# Fitting a minibinder to the helix and strands of an Acinetobacter DUF3887 protein

The binder covered a long helix near the target's N-terminus and the face of the β-strands beside it, a largely hydrophobic surface edged with lysines and acidic residues. The target was the DUF3887 domain-containing protein from Acinetobacter sp. ANC 3832, and the sequence used may represent one domain of it.

Target sequence: MPLSACEKIKDTILNKLEAQIPESSTAQNEKAEQLYHAVIQRDIGNIHTLVGPNIRVELDQKPDVLKAVFEILPNYEAKNPSIVMTMKAIEPPLGKVTKIGYKYDYPNQPILFSVVYKGHDGGDEIVGFWVQPL

Starting design, a helical minibinder of 83 residues: RRKVRRFFGRLKYMLNNGIDSLREDYIRILSNVLASVHAELGEPAEAIISALREIMEEYMGPLSEPEEEFFRDVAERFRRKIQ

Here is the predicted structure of the unmutated complex.
């Protein structure tokens, strides 16, 4: 039995949307947690070991970027982050990436910790991260 | 459609709490989906936009003012993509 044009359009939207919103992998979430801890400890060396080569070069060339991150993120741990966004994207020149937003609930100011992973396959190579107040 | 329900739940929360940091990402996701639907089905743009509104109402309920504004921004972005 044929679907109506409206039902066909809606079903196609929903199918394509499902393809664009991945589940985070265990490896991705573990890596984000490690990076979060390195940042709250201001451990620049460990931050460099946790991120991909393109970010390492950028951080060496622009040390004020990490200063901005440290000004936003407190130096103590918040409890139990929650995921508030996942998406697949294509980001020239990086190519396929997966973006995940982790919300950390600090008492005075919730913080969004955004991590960008290489690929669409659940891999944990970090090719970008930033923090911002919510 | 559990992933879809979760997606719209997160969107609803962010829009109604003034969380602007991911707004552009959500616009990109939805406008790109609509452009892909348009390319695949060849249906008129306005029919596709109307279908998105119906989906948003199904998953989010009657649209609040920030949700209405977001929908308009998605529709505008989509129209530009297919020009």

At the start, the binder's first three helices gathered around target Ile9, Ile13, Leu14 and Leu17, while binder Leu22, Asp25 and Tyr26 met the strands. Each variant was made from the working design, the best found up to that point, and compared with it. However plausible, all structures and binding effects here were computed, not measured.

## Helix 1 and the turn into helix 2

Phe7→Asn + Asp25→Met ranked far lower than the starting design and was dropped. In helix 1, Phe7 had covered target Leu17 and Ile21, whereas the small, polar Asn reached only Ile21. In helix 2, Met25 added contact with target Met85 but gave up the salt bridge to target Lys99. Lost hydrophobic cover, lost charge pairing or both could have caused the fall.

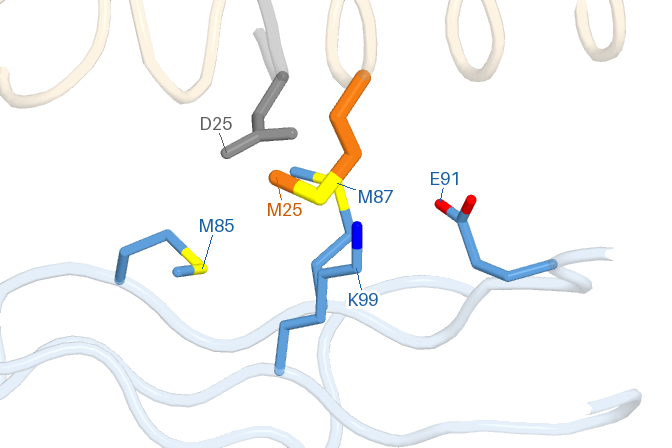
Asp25→Met, with the old side chain in gray, the new one in orange, and target Met85, Met87, Glu91 and Lys99 in blue. Throughout, dashed lines are the polar contacts of just the one model drawn; a bond that most other predictions lack is treated as absent in the text.

Ile19→Lys scored above the starting design and became the working design. This loop residue only grazed target Leu134, before and after. Elsewhere, binder Ile29 gained target Ile21 and binder Leu41 lost target Lys8. Lysine may suit a solvent-facing loop better than isoleucine, but the contacts offered no clear explanation.

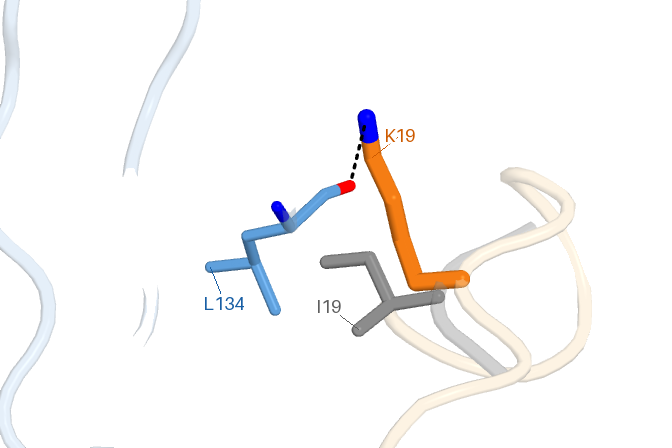
Ile19→Lys beside target Leu134.

With Arg1→His + Met14→Gly, predicted affinity fell, and neither was kept. The N-terminal Arg1 had formed salt bridges with target Asp11 and Glu18 and a hydrogen bond with target Asn15. His replaced these with a hydrogen bond to Glu18. Binder Met14 had scarcely reached the target, but glycine tends to destabilize helices and may have loosened helix 1.

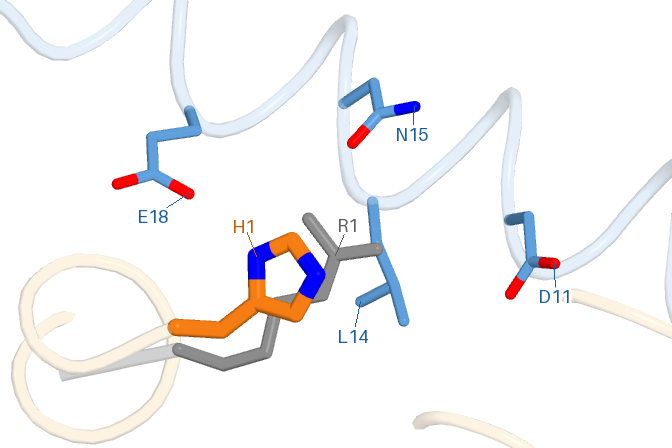
Arg1→His with target Asp11, Leu14, Asn15 and Glu18.

Ser21→Gly + Val33→Leu was a far poorer predicted binder and was set aside. Val33, in helix 2, had nestled against target Ile13, Lys16, Leu17 and Gln20. Leu lost Gln20, and the salt bridge from binder Arg28 to target Glu91 disappeared. In the loop, Gly21 met target Gln132 through a backbone hydrogen bond. The longer leucine may have displaced helix 2, though a more flexible loop could also have been responsible.

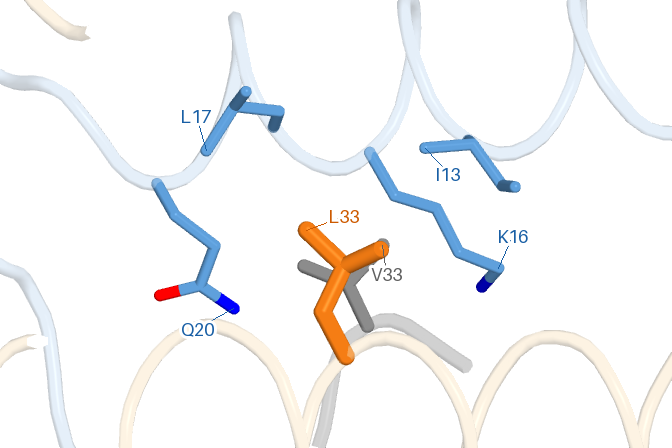
Val33→Leu against target Ile13, Lys16, Leu17 and Gln20.

## The charged rim of the interface

Arg1→Phe + Ile48→Met ranked lower than the working design and was not retained. Phe1 lay against target Leu14, Asn15 and Glu18 without arginine's polar bonds, while Met48 in helix 3 touched target Ile9 just as Ile had. An aromatic ring may fit this polar edge poorly, or flexible methionine may pack less firmly. The pair left that unresolved.

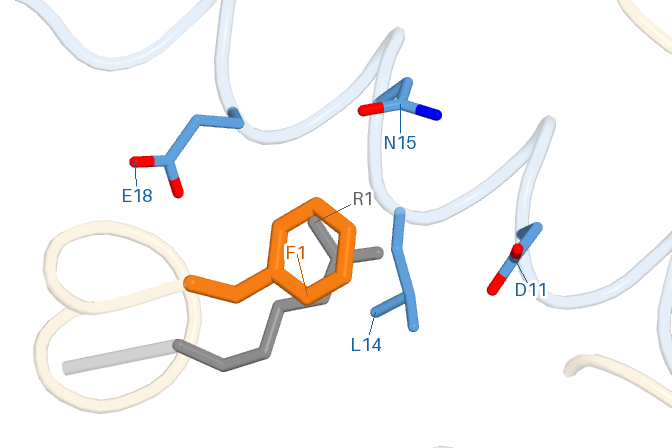
Arg1→Phe near target Asp11, Leu14, Asn15 and Glu18.

Arg1→Asn alone scored about level with the working design, which kept its arginine. Asn held only a hydrogen bond to target Glu18, giving up the salt bridges and the contacts with target Leu14 and Asn15. Those interactions therefore seemed dispensable, and their loss was unlikely to be the whole reason the His and Phe variants had fallen.

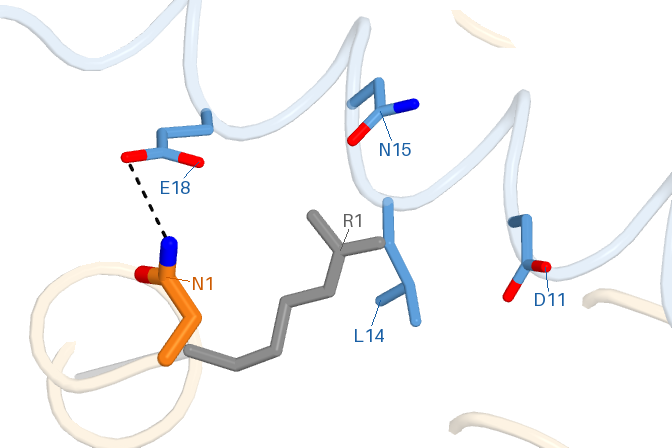
Arg1→Asn alongside target Asp11, Leu14, Asn15 and Glu18.

Glu54→Asp left predicted affinity essentially unchanged and was not adopted. The shorter acid in helix 3 still rested against target Lys10 but no longer formed a salt bridge with it. Ion pairs at an interface's edge compete with water, which may be why this one appeared to contribute little.

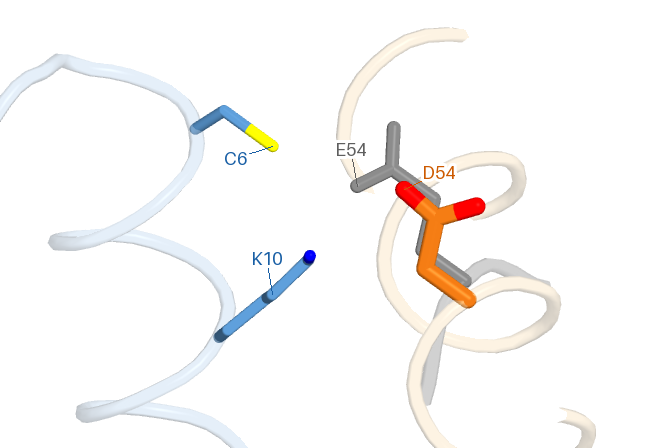
Glu54→Asp with target Cys6 and Lys10.

Arg10→Lys was predicted to bind worse, so arginine stayed. Both side chains reached from helix 1 to hydrogen-bond with the backbone of target Ile83 and touch target Val84. The losses lay farther off, between binder Ile29 and target Ile21 and between binder Val33 and target Gln20. The local contacts did not explain the decline.

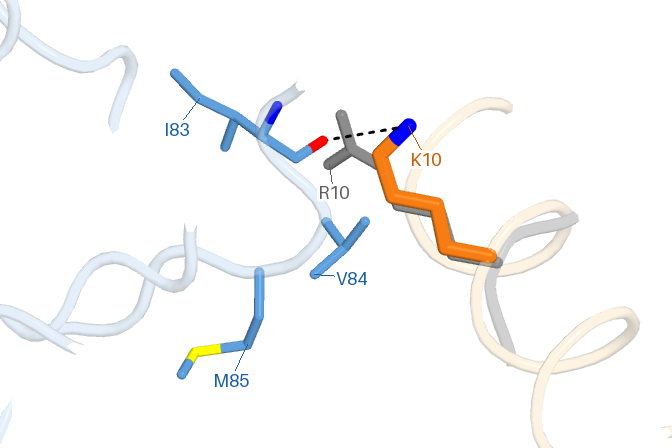
Arg10→Lys beside target Ile83, Val84 and Met85.

## The middle of the target helix and the neighboring strands

Val33→Ile + Leu52→Met scored below the working design and was discarded. Ile33 kept all of valine's target neighbors, and Met52 in helix 3 turned a glancing contact with target Ile13 into a fuller one. However, binder Tyr26, Arg28 and Ile29 lost their contacts with target Met85, Glu91 and Ile21, respectively. Either substitution might have nudged helix 2 out of its seat.

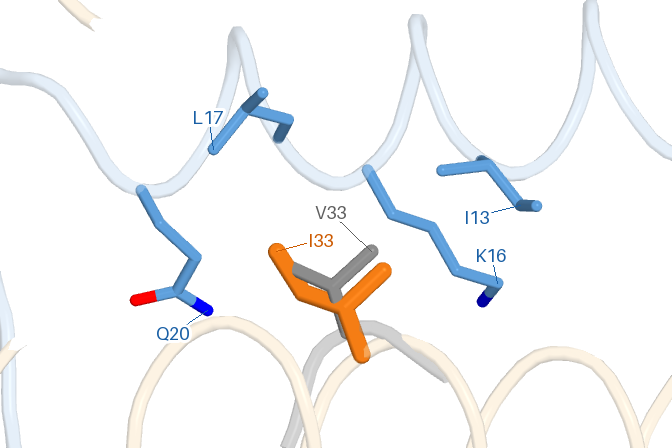
Val33→Ile among target Ile13, Lys16, Leu17 and Gln20.

For Ser36→Asp + Leu52→Phe, predicted affinity fell and the working design stood. Ser36 in helix 2 had hydrogen-bonded to target Lys16. Asp stayed in contact but formed neither that bond nor a salt bridge, despite its complementary charge. Phe52 hardly reached target Ile13, so its bulk added nothing visible at the interface and may have strained the binder's own packing.

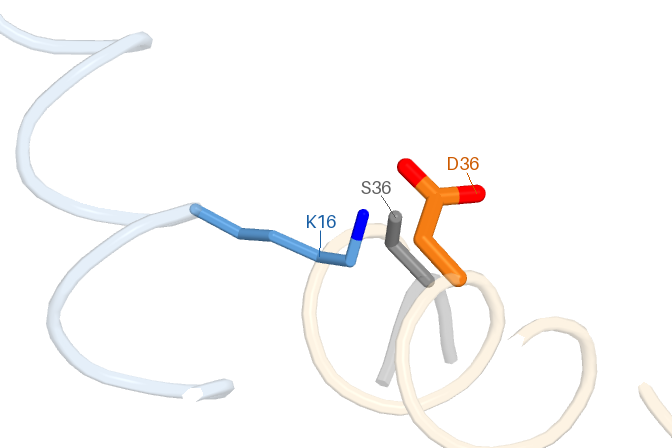
Ser36→Asp next to target Lys16.

Val4→Ala ranked about the same as the working design and was not carried forward. Valine in helix 1 had touched target Leu14, Leu17 and Glu18. Alanine lost the leucines but made a backbone hydrogen bond to Glu18, and binder Arg2 gained a salt bridge with target Glu23. The new polar contacts may have offset the lost hydrophobic ones.

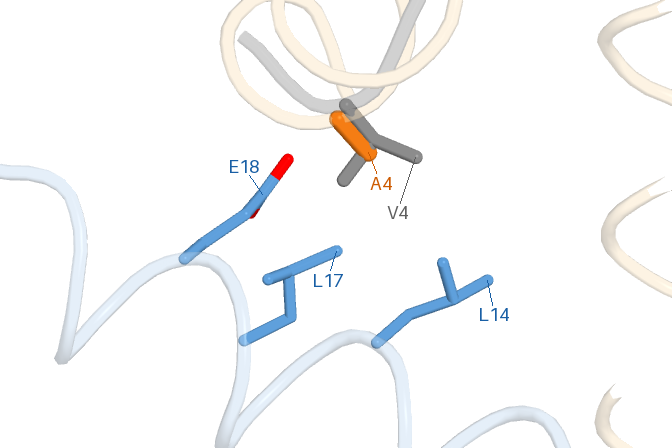
Val4→Ala with target Leu14, Leu17 and Glu18.

Asp25→Glu was a poorer predicted binder, and aspartate remained. Glu preserved both the contact with target Met87 and the salt bridge to target Lys99, yet binder Ile29 and Val33 lost target Ile21 and Gln20, respectively. Charge alone was apparently insufficient. A preference for a short side chain would fit both this result and the earlier variant containing Met25.

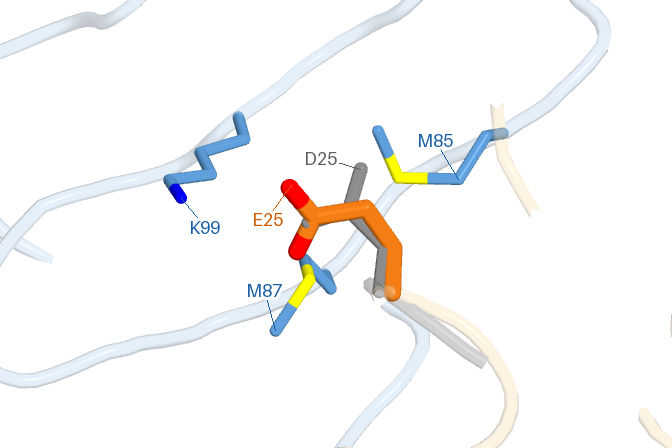
Asp25→Glu near target Met85, Met87 and Lys99.

Ser21→Phe + Val33→Phe scored far below the working design and was rejected. Phe21 left target Gln132 for target Leu112 and Leu134, while Phe33 lost target Ile13. Binder Tyr26 also lost its hold on target Met85 and the backbone of target Val84. Every enlargement of Val33 had accompanied a decline, suggesting limited room, although none was tested alone.

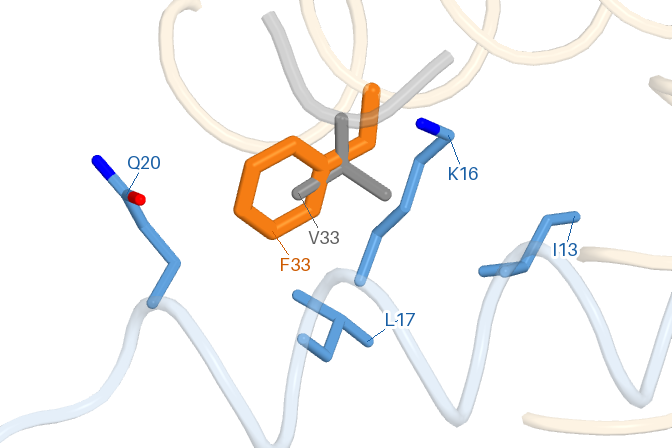
Val33→Phe against target Ile13, Lys16, Leu17 and Gln20.

## The ends of the target helix and the strand face

Lys3→Arg + Glu43→Tyr ranked higher, and both entered the working design. In helix 1, Arg3 kept the hydrogen bond to the backbone of target Glu18, lost the one to target Ile21, and added a salt bridge with target Glu23. At the opposite end of the target helix, the binder's loop residue Tyr43 covered target Ala5 as well as Ile9. Arginine's reach toward an acid and tyrosine's broad ring over a nonpolar patch were both plausible contributors.

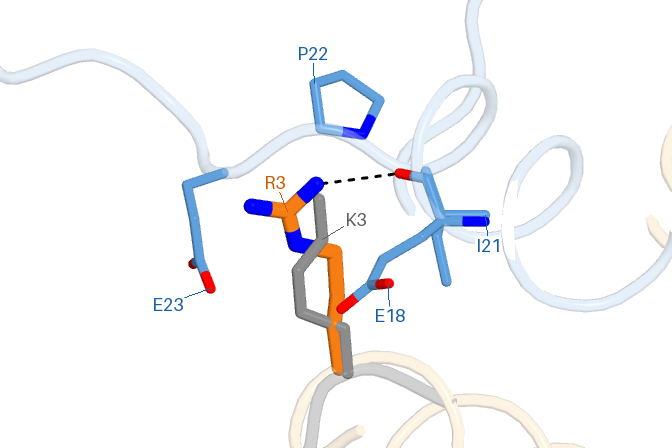
Lys3→Arg with target Glu18, Ile21, Pro22 and Glu23.

Arg10→Phe + Leu22→Phe was predicted to bind better, and the pair was carried forward. Phe10 gave up the hydrogen bond to the backbone of target Ile83 and lay across target Val84 and Met85. In the loop, Phe22 kept target Met85 and Leu112, left Val84, and reached target Met87 and Trp130. The rings probably covered this hydrophobic face more fully, though neither could be credited separately. Position 10 evidently did not require a positive charge in this combination.

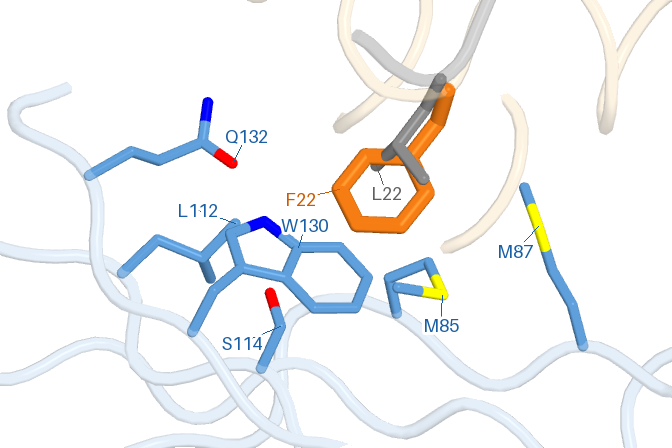
Leu22→Phe, with the old binder laid onto the new pose, among target Met85, Met87, Leu112, Ser114, Trp130 and Gln132.

Ala51→Leu scored on a par with the working design, which kept alanine. Ala51 in helix 3 had touched only target Ile9, while Leu also reached target Met1, Cys6 and Lys10. Meanwhile, binder Leu34, Leu41 and Tyr43 lost target Ile13, Lys8 and Ala5, respectively. The larger side chain seemed to redistribute the packing without improving it.

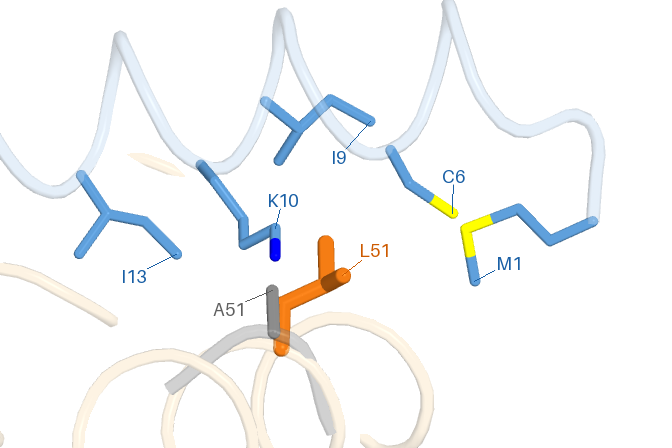
Ala51→Leu with target Met1, Cys6, Ile9, Lys10 and Ile13.

## The interface as a whole

The best design overall carried Lys3→Arg + Arg10→Phe + Ile19→Lys + Leu22→Phe + Glu43→Tyr. It ranked far higher than the starting design, and its interface was predicted with confidence.

Final design: RRRVRRFFGFLKYMLNNGKDSFREDYIRILSNVLASVHAELGYPAEAIISALREIMEEYMGPLSEPEEEFFRDVAERFRRKIQ

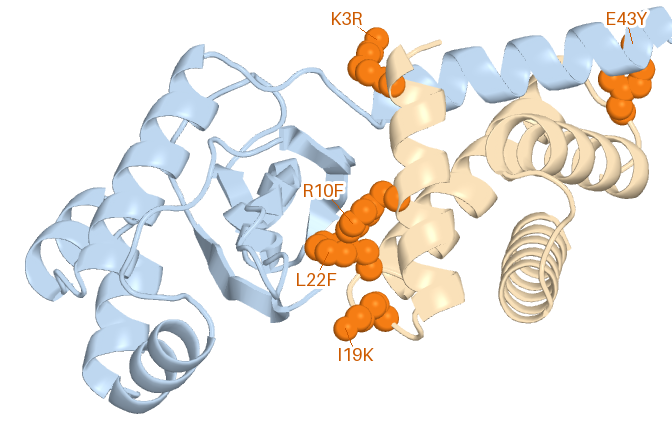
The final complex, with the target in pale blue, the binder in pale orange, and side chains that differ from the start as orange spheres.

The predictions favored hydrophobic cover over both the target helix and its strands. Along the helix, binder Phe7, Phe8 and Leu30 met target Leu17, binder Val33, Leu34, Val37 and Ile55 surrounded target Ile13, and binder Leu41 and Ile48 covered target Ile9. On the strands, aromatic rings at binder positions 10 and 22 were favored as a pair. So were Arg3 and Tyr43 at opposite ends of the target helix, while Lys19 was favored on its own for reasons that stayed unclear.

Among the binder's polar residues, the predictions preferred short Asp25 to glutamate beside target Lys99, and the best design retained Ser36 and Glu40 against target Lys16. The salt bridges from binder positions 1 and 54 could each be lost with little effect, and shrinking Val4 or enlarging Ala51 made little difference.

The changes to avoid, on the evidence of single substitutions, were Lys at binder position 10 and Glu at 25. Paired substitutions argued less directly against anything larger than valine at 33, a small polar residue at 7, glycine at 14 or 21, and Met or Phe at 52. Overall, the predictions favored extending cover onto the hydrophobic strand face and the ends of the target helix while keeping the center of the interface compact.